Side-chain substitutions in a nanobody directed at a Sphingobacterium HPt domain

A largely helical surface that mixes methionines and a tyrosine with serines and charged residues poses a problem of balance. A binder has to cover the nonpolar groups without crowding them, while compensating the polar groups for any water it displaces. The target here is such a site on an HPt domain-containing protein from Sphingobacterium, and the binder is a 124-residue nanobody. All structures and outcomes described are computed predictions rather than measurements, and real binding may differ.

Target sequence: MSKFKIINPEVLKSSMMNNMEMVKQLINLYLTQGKVDFETLQSAVEARDLQEVASKSHHIKPTMEYIGATDLRILFQELEQKAKKNEPSDVIEETFSRLKKDFDTAMIELEAYSTSLVDA

Starting nanobody sequence: QVQLQESGGGLVQAGGSLRLSCAASGRPFKVLSMGWFRQAPGKEREFVAAINWDIPFKYDADSVKGRFAISRDNAKNTVYLQMNSLKPEDTAVYYCAASVSGEVGGKRVYKQYWGQGTQVTVSS

A model of the two together, with the target as the first chain:
């Protein structure tokens, strides 16, 4: 059993050309700017600003590929499409709730992976 | 299947400049990152520089920092390496690499591809 449910460290390493300094810097970027970007999306959902929900989902979605977070990529795509179609607020909020759970897990996993690189 | 075509290598005097190019083609693919490695005779291949496609993130090895600059043209799926203040120690075969993603049977797959290499020779 992989100890990571959301991220894929092998994809993360290969996407950074197996350069471990790039890996560490990418993780730091996700744990700082990535969290800020996600908080902006959350604020757009709470404000029911569907144009912004779609825009932020679109911009965050491809970044999930760098950490091999395929399930997150799918959820960002779903949220983007639902926002573009002006789906009801409860549908948007439900999709975002699932996305937030997995995103928070990914941040925990990134931090754990980063710690394991220092100890190795 | 992805193919990488390098160009721009050659012979240059110490202190001079060269610009390498590497274009990615083939399908289906989405470039995640591209970079440059080099291998001098009798040495292991070493990382030179890399740049991400979707985020503003790039990294240069310490040995080339301040002298080499990596850049990209997303529309052409092309990465560039501007090499300035060249030293004899920069003499090597320079390899382009790309990390890409795509779909096979509805699933995301991730692969890494390498070019054939281009010779850079810096004379004193």
């Amino acid at each position: 059993m992989s100890k990571f449910k959301i991220i894929n460290p092998e994809v993360l390493k290969s996407s950074m050309m197996n350069n471990m300094e790039m890996v560490k810097q990418l993780i730091n970027l996700y744990l700082t700017q990535g969290k800020v970007d996600f908080e902006t999306l959350q604020s757009a959902v709470e404000a029911r600003d569907l144009q912004e929900v779609a825009s932020k989902s679109h911009h965050i979605k491809p970044t999930m590929e760098y950490i091999g977070a395929t399930d997150l990529r799918i959820l960002f795509q779903e949220l983007e499409q639902k926002a573009k179609k002006n789906e009801p607020s409860d549908v948007i909020e439900e999709t975002f709730s699932r996305l937030k759970k997995d995103f928070d897990t990914a941040m925990i996993e990134l931090e754990a992976y980063s710690t394991s690189l220092v100890d190795a | 299947q992805v193919q990488l075509q390098e160009s721009g290598g050659g012979l240059v005097q110490a202190g001079g400049s060269l610009r390498l190019s590497c274009a990615a083609s083939g399908r289906p693919f989405k470039v995640l990152s591209m970079g440059w490695f080099r291998q001098a005779p009798g040495k292991e291949r070493e990382f030179v520089a890399a740049i991400n496609w979707d985020i503003p993130f790039k990294y240069d090895a310490d040995s080339v920092k301040g002298r080499f600059a990596i850049s990209r043209d997303n529309a052409k799926n092309t990465v560039y390496l501007q090499m300035n203040s060249l030293k004899p120690e920069d003499t090597a075969v320079y390899y382009c690499a790309a990390s890409v993603s795509g779909e096979v049977g509805g699933k995301r797959v991730y692969k890494q591809y390498w070019g054939q290499g281009t010779q850079v020779t810096v004379s004193s």

Residues are numbered sequentially along each chain, not by an antibody scheme. Each mutant is made from and compared with the template, meaning the best design so far.

(1) It seems from the prediction that the aspartate 54 to phenylalanine mutant binds the target more strongly than the starting template. In CDR2, Asp54 lies against target Tyr66 and hydrogen-bonds to it through both side chain and backbone. Phe54 gives up the side-chain bond, keeps the backbone bond and extends the packing to target Pro62. A nonpolar ring probably suits this proline and tyrosine surface better than a carboxylate, which is costly to strip of water. The mutant becomes the template.

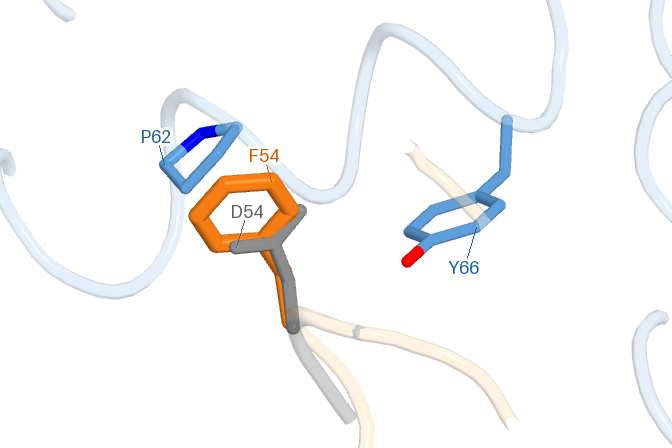
Aspartate 54 to phenylalanine, with the old side chain in gray, the new one in orange, and target Pro62 and Tyr66 in blue. Here and below, any dashes link polar atoms that lie close in one sampled model; the discussion ignores those that don't recur across predictions.

(2) With leucine 32 to arginine in place, the binder is predicted to underperform the template. Leu32, in CDR1, rests against target Glu65 and Tyr66. Arg32 keeps the backbone bond to Tyr66 but trades that packing for contact with target Ser15, hydrogen-bonding to it and to the Glu65 backbone. Binder Ile55 also parts from target Tyr30 and Thr63. The new polar contacts apparently do not repay the lost packing, and Leu32 stays.

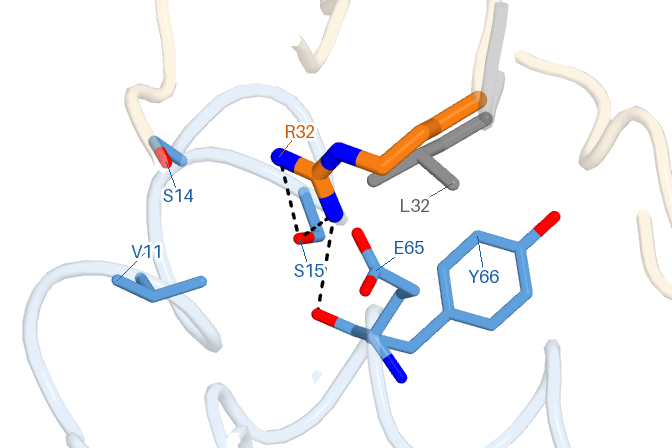
Leucine 32 to arginine, beside target Ser15, Glu65 and Tyr66.

(3) Mutating phenylalanine 57 to leucine appears to improve predicted binding. The CDR2 phenylalanine touches target Met16, Met22, Gln25 and Leu26. Leucine leaves the methionines, stays with Gln25 and Leu26, and reaches Leu29. A branched aliphatic group may fit this helical face better than a flat ring, even though it spreads over less of the site. Leu57 joins Phe54 in the template.

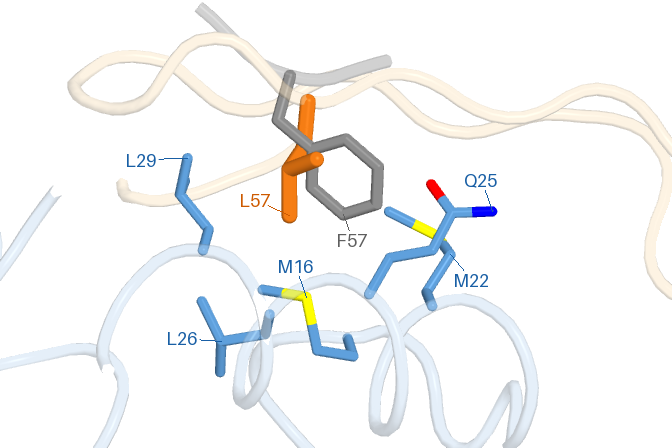
Phenylalanine 57 to leucine, with target Met16, Met22, Gln25, Leu26 and Leu29.

(4) For glutamine 112 to arginine, the computed outcome is a binder likely on par with the template. Gln112, in CDR3, only grazes target Ser14, Met17 and Asn18, whereas arginine hydrogen-bonds to Ser14 and Asn18 and lies against Met17. Such bonds may return little more than it costs to desolvate and order a long side chain. The mutation is not kept.

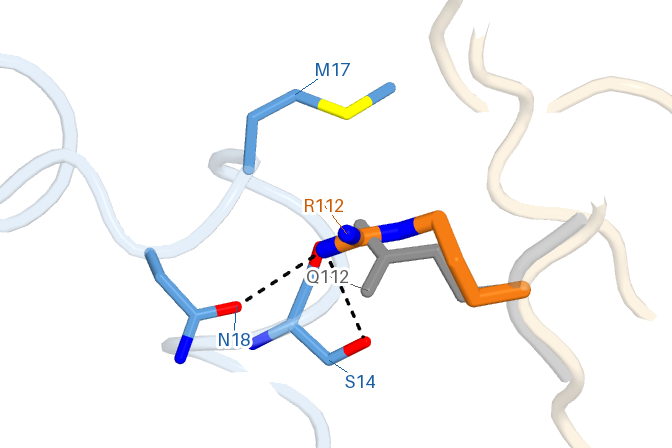
Glutamine 112 to arginine, near target Ser14, Met17 and Asn18.

(5) The alanine 97 to isoleucine mutant seems, as modelled, to bind about as strongly as the template. Either residue at this CDR3 position contacts target Met17, and the larger one finds no new partner. Since binder Phe37 and Phe47 already cover that methionine, the added carbons may have little left to bury. Ala97 remains.

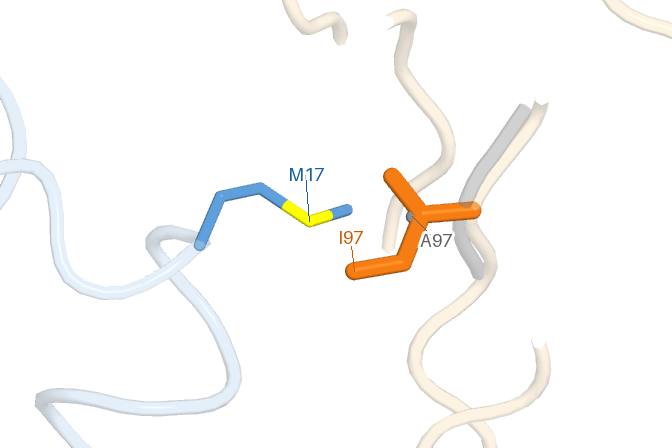
Alanine 97 to isoleucine, next to target Met17.

(6) With tyrosine 59 to tryptophan in place, the nanobody is expected to bind less well than the template. Tyr59, in CDR2, lies across target Asn19, Glu21 and Met22. Tryptophan keeps Met22 but exchanges the polar neighbors for Met16, suggesting that the wider indole cannot sit where the tyrosine does. The template keeps Tyr59.

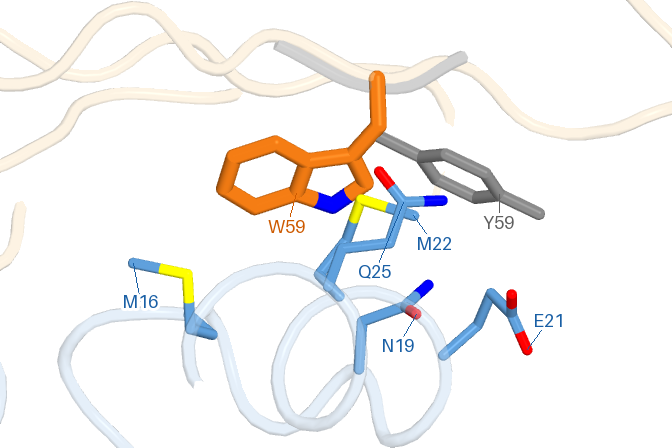
Tyrosine 59 to tryptophan, among target Met16, Asn19, Glu21 and Met22.

(7) Mutating tyrosine 110 to glycine appears to impair predicted binding severely. This CDR3 tyrosine covers target Val11, Glu65 and Gly68 and hydrogen-bonds to Thr70, while glycine makes only glancing contact with Val11 and Ser14. Removing the ring presumably uncovers that patch, and glycine may also loosen the loop. The mutant is discarded.

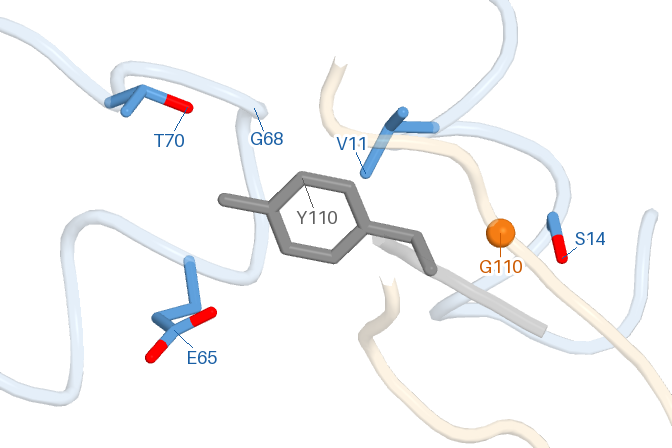
Tyrosine 110 to glycine, with target Val11, Ser14, Glu65, Gly68 and Thr70.

(8) For glycine 35 to tyrosine, the prediction is an affinity close to that of the template. Gly35, in CDR1, scarcely reaches target Met17. Tyrosine contacts Met16, Met17 and Met22 and hydrogen-bonds to the backbone of target Ser15. However, binder Ser33 loses its own bond to that backbone, and binder Phe47 separates from target Met17 and Asn19. The gains and losses may cancel, and Gly35 is retained.

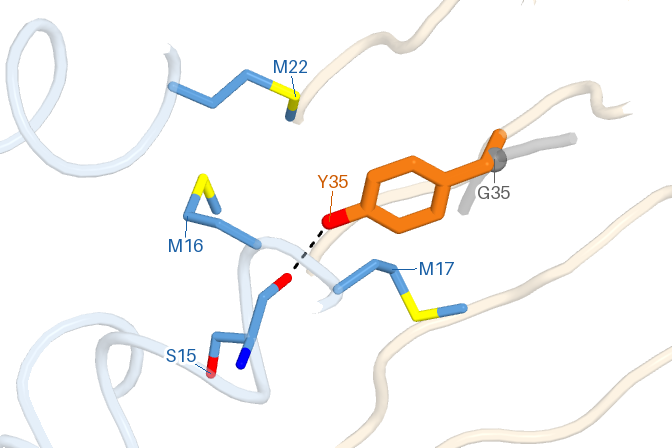
Glycine 35 to tyrosine, beside target Ser15, Met16, Met17 and Met22.

(9) It seems that the alanine 98 to aspartate mutant has about the same computed affinity as the template. Both residues at this CDR3 position lie at the very edge of contact with target Met17, so the charge probably escapes burial in the interface. Binder Ala97 loses its contact with Met17, and binder Ser99 its bond to the target Ser14 backbone, at no evident net cost. The template is unchanged.

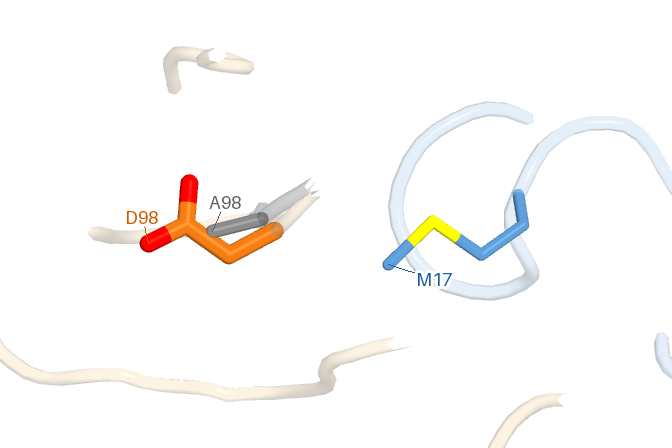
Alanine 98 to aspartate, near target Met17.

(10) With phenylalanine 54 to histidine in place, the binder is predicted to fall short of the template. Histidine preserves the packing with target Pro62 and Tyr66 and the backbone bond, and adds a side-chain hydrogen bond to Tyr66. As with the original aspartate, that bond accompanies a poorer result, which suggests that a hydrophobic ring face is worth more here. Phe54 stays.

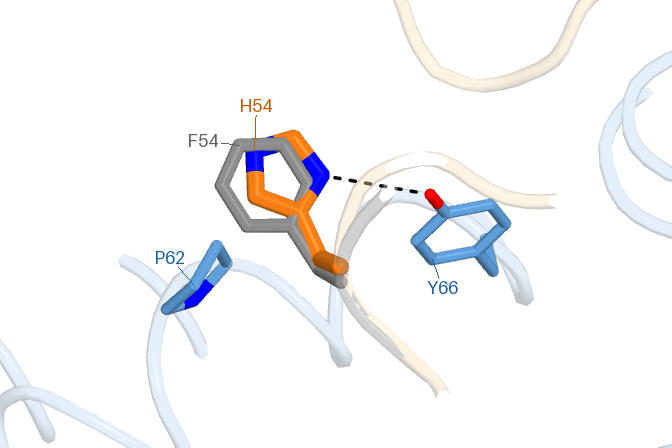
Phenylalanine 54 to histidine, against target Pro62 and Tyr66.

(11) Mutating leucine 57 to proline appears to weaken modelled binding. Proline still touches target Leu29 but no longer reaches Gln25 or Leu26. Its compact ring is probably too short to span this part of the helix, and it may also constrain the CDR2 backbone unfavorably. Leu57 is kept.

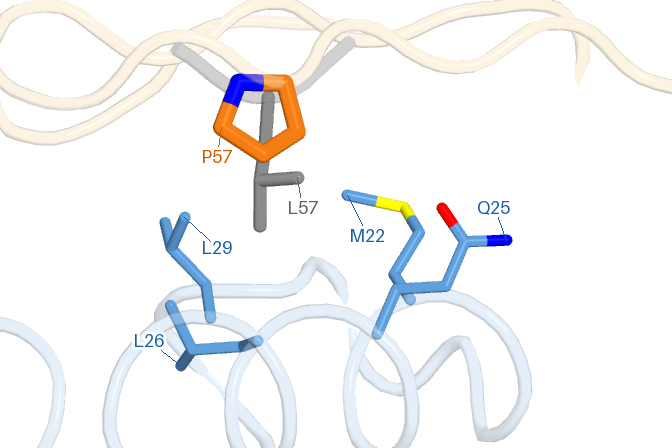
Leucine 57 to proline, with target Met22, Gln25, Leu26 and Leu29.

(12) For asparagine 52 to lysine, the computed outcome is a binder likely far looser than the template. Asn52, in CDR2, sits against target Tyr66. Lysine keeps that contact, adds target Met16 and hydrogen-bonds to the Ser15 backbone, while binder Phe47, Ala97 and Ser99 lose contacts. A plausible cause of so large a drop is the burial of a positive charge between methionine and tyrosine, with no salt bridge to offset it. The mutation is dropped.

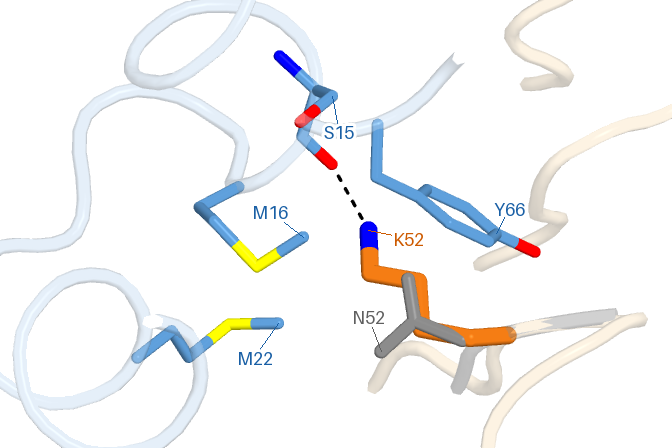
Asparagine 52 to lysine, among target Ser15, Met16, Met22 and Tyr66.

(13) The asparagine 52 to tyrosine mutant seems, by prediction, to bind about as well as the template. The ring adds target Met16 and Met22 to the existing Tyr66 contact, but binder Phe47 and Ala50 both lose Met22. Tyrosine may largely be taking over surface that its neighbors already covered. It is not carried forward.

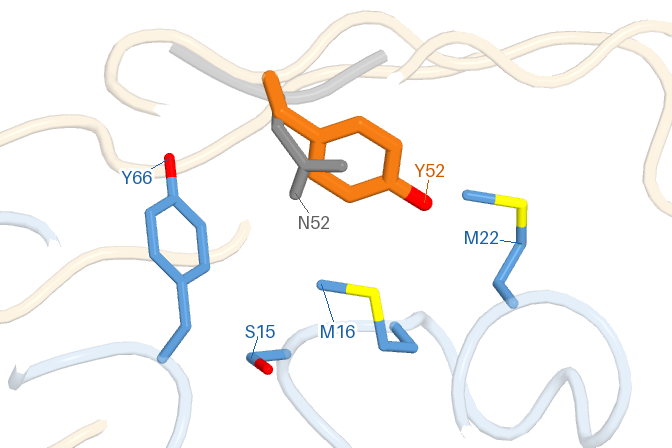
Asparagine 52 to tyrosine, with target Ser15, Met16, Met22 and Tyr66.

(14) With alanine 97 to phenylalanine in place, the binder is expected to underperform the template. Like alanine and isoleucine, phenylalanine contacts only target Met17. Binder Phe47 loses Met17, and both it and binder Tyr59 lose target Asn19, although some contacts form elsewhere. The position apparently has room for isoleucine, whereas a rigid ring may crowd the target loop. Ala97 remains.

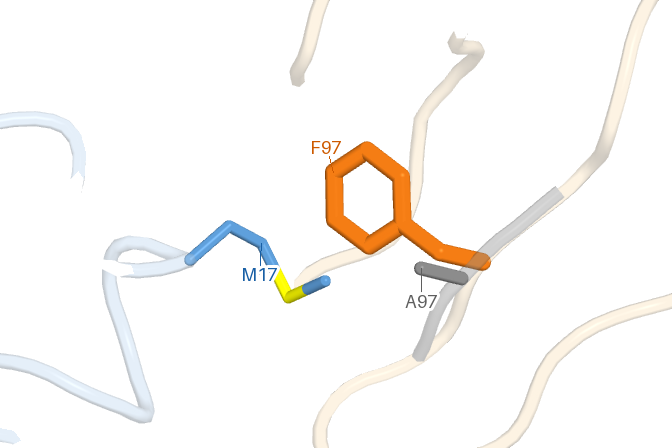
Alanine 97 to phenylalanine, next to target Met17.

(15) Mutating tyrosine 59 to leucine appears to have no appreciable effect on predicted binding. Leucine holds target Glu21 and Met22 while giving up Asn19, so an aromatic ring seems dispensable. Tyrosine and leucine share the Glu21 contact that tryptophan lacks, which may mean that placement along this helix is what counts. Tyr59 is retained.

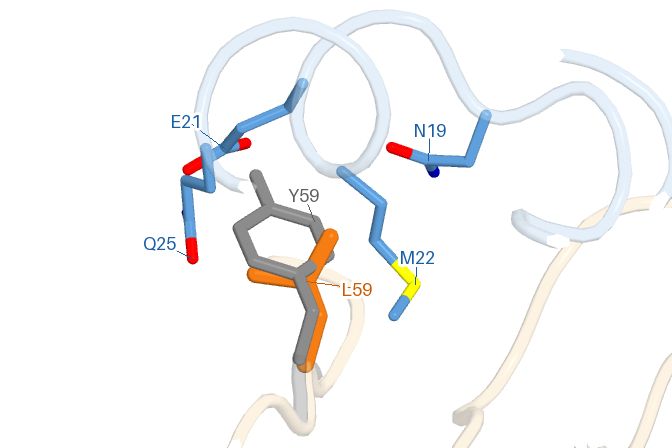
Tyrosine 59 to leucine, beside target Asn19, Glu21, Met22 and Gln25.

(16) For phenylalanine 54 to tyrosine, the modelled outcome is a binder likely level with the template. The packing against target Pro62 and Tyr66 and the backbone bond are preserved, and the hydroxyl finds no hydrogen-bonding partner on the target. The benzene ring common to both residues probably does the work. The template keeps Phe54.

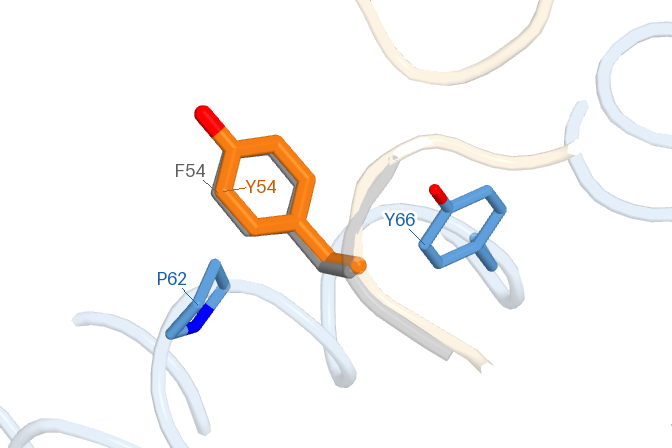
Phenylalanine 54 to tyrosine, against target Pro62 and Tyr66.

(17) It seems from the prediction that the asparagine 52 to leucine mutant binds more strongly than the template. Leucine keeps target Tyr66 and adds Met16 without displacing binder Phe47 or Ala50 from target Met22. Close to asparagine in size but nonpolar, it plausibly fills this space without crowding it. The gain comes despite the loss of the hydrogen bond from binder Tyr110 to target Thr70. Leu52 enters the template.

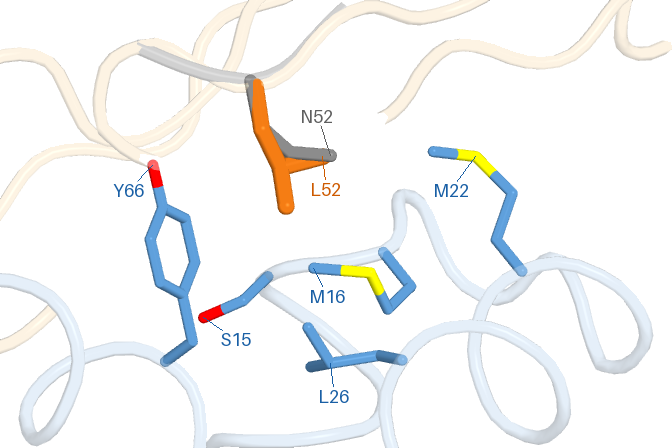
Asparagine 52 to leucine, among target Met16, Met22, Leu26 and Tyr66.

(18) With leucine 52 to phenylalanine in place, the nanobody is predicted to bind more weakly than the template. The ring keeps target Met16 and Tyr66 and adds Met22, but binder Phe47 loses target Met17 and Asn19, and binder Leu57 loses target Gln25. New contacts by binder Ile55 and Tyr59 apparently do not compensate. As with tyrosine here, aromatic bulk may cancel the benefit of nonpolar contact by shifting the neighbors. Leu52 stays.

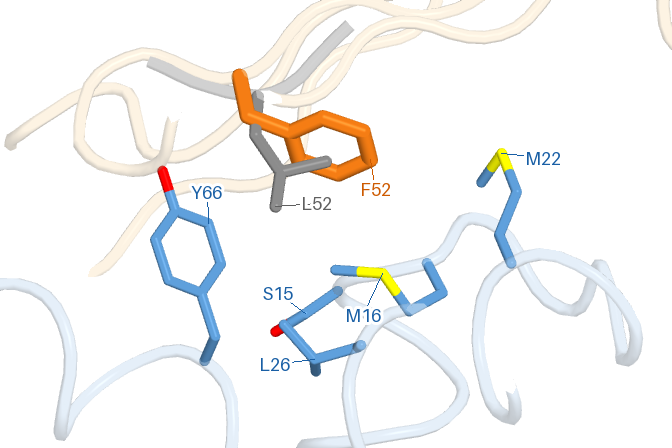
Leucine 52 to phenylalanine, with target Met16, Met22, Leu26 and Tyr66.

The best design overall is mutant 17, which combines asparagine 52 to leucine, aspartate 54 to phenylalanine and phenylalanine 57 to leucine, all in CDR2. It is predicted to bind far better than the starting nanobody, and its interface is modelled with confidence.

Final nanobody sequence: QVQLQESGGGLVQAGGSLRLSCAASGRPFKVLSMGWFRQAPGKEREFVAAILWFIPLKYDADSVKGRFAISRDNAKNTVYLQMNSLKPEDTAVYYCAASVSGEVGGKRVYKQYWGQGTQVTVSS

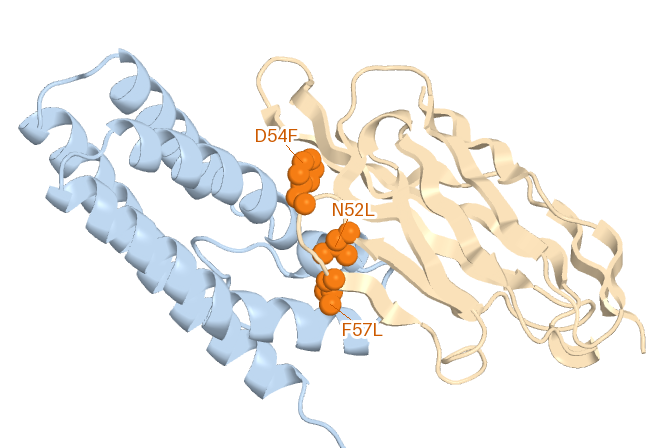
The whole final complex, with the target in pale blue, the binder in pale orange and the side chains that differ from the start as orange spheres.

Against this target, the predictions favor nonpolar CDR2 side chains of closely matched size. They prefer leucine at binder position 52, between target Met16 and Tyr66; phenylalanine or tyrosine at 54, over Pro62 and Tyr66; and leucine at 57, along Gln25, Leu26 and Leu29. They also favor keeping binder Leu32 against target Glu65 and Tyr66, and especially binder Tyr110 over target Val11 and Glu65. Position 59 accepts tyrosine or leucine. Around these positions, the final design retains backbone hydrogen bonds to target Tyr66, framework Phe37 and Phe47 against target Met17, and a salt bridge from binder Arg108 to target Glu65, although no mutant tests these directly.

The predictions disfavor lysine at binder position 52 and glycine at 110 most strongly. They also disfavor aspartate or histidine at 54, arginine at 32, proline at 57, tryptophan at 59, and phenylalanine at 52, 57 or 97. Added hydrogen bonds, as at 35 and 112, bring no expected gain in these mutants, so a new contact is best weighed against the polarity it buries and the neighboring contacts it displaces.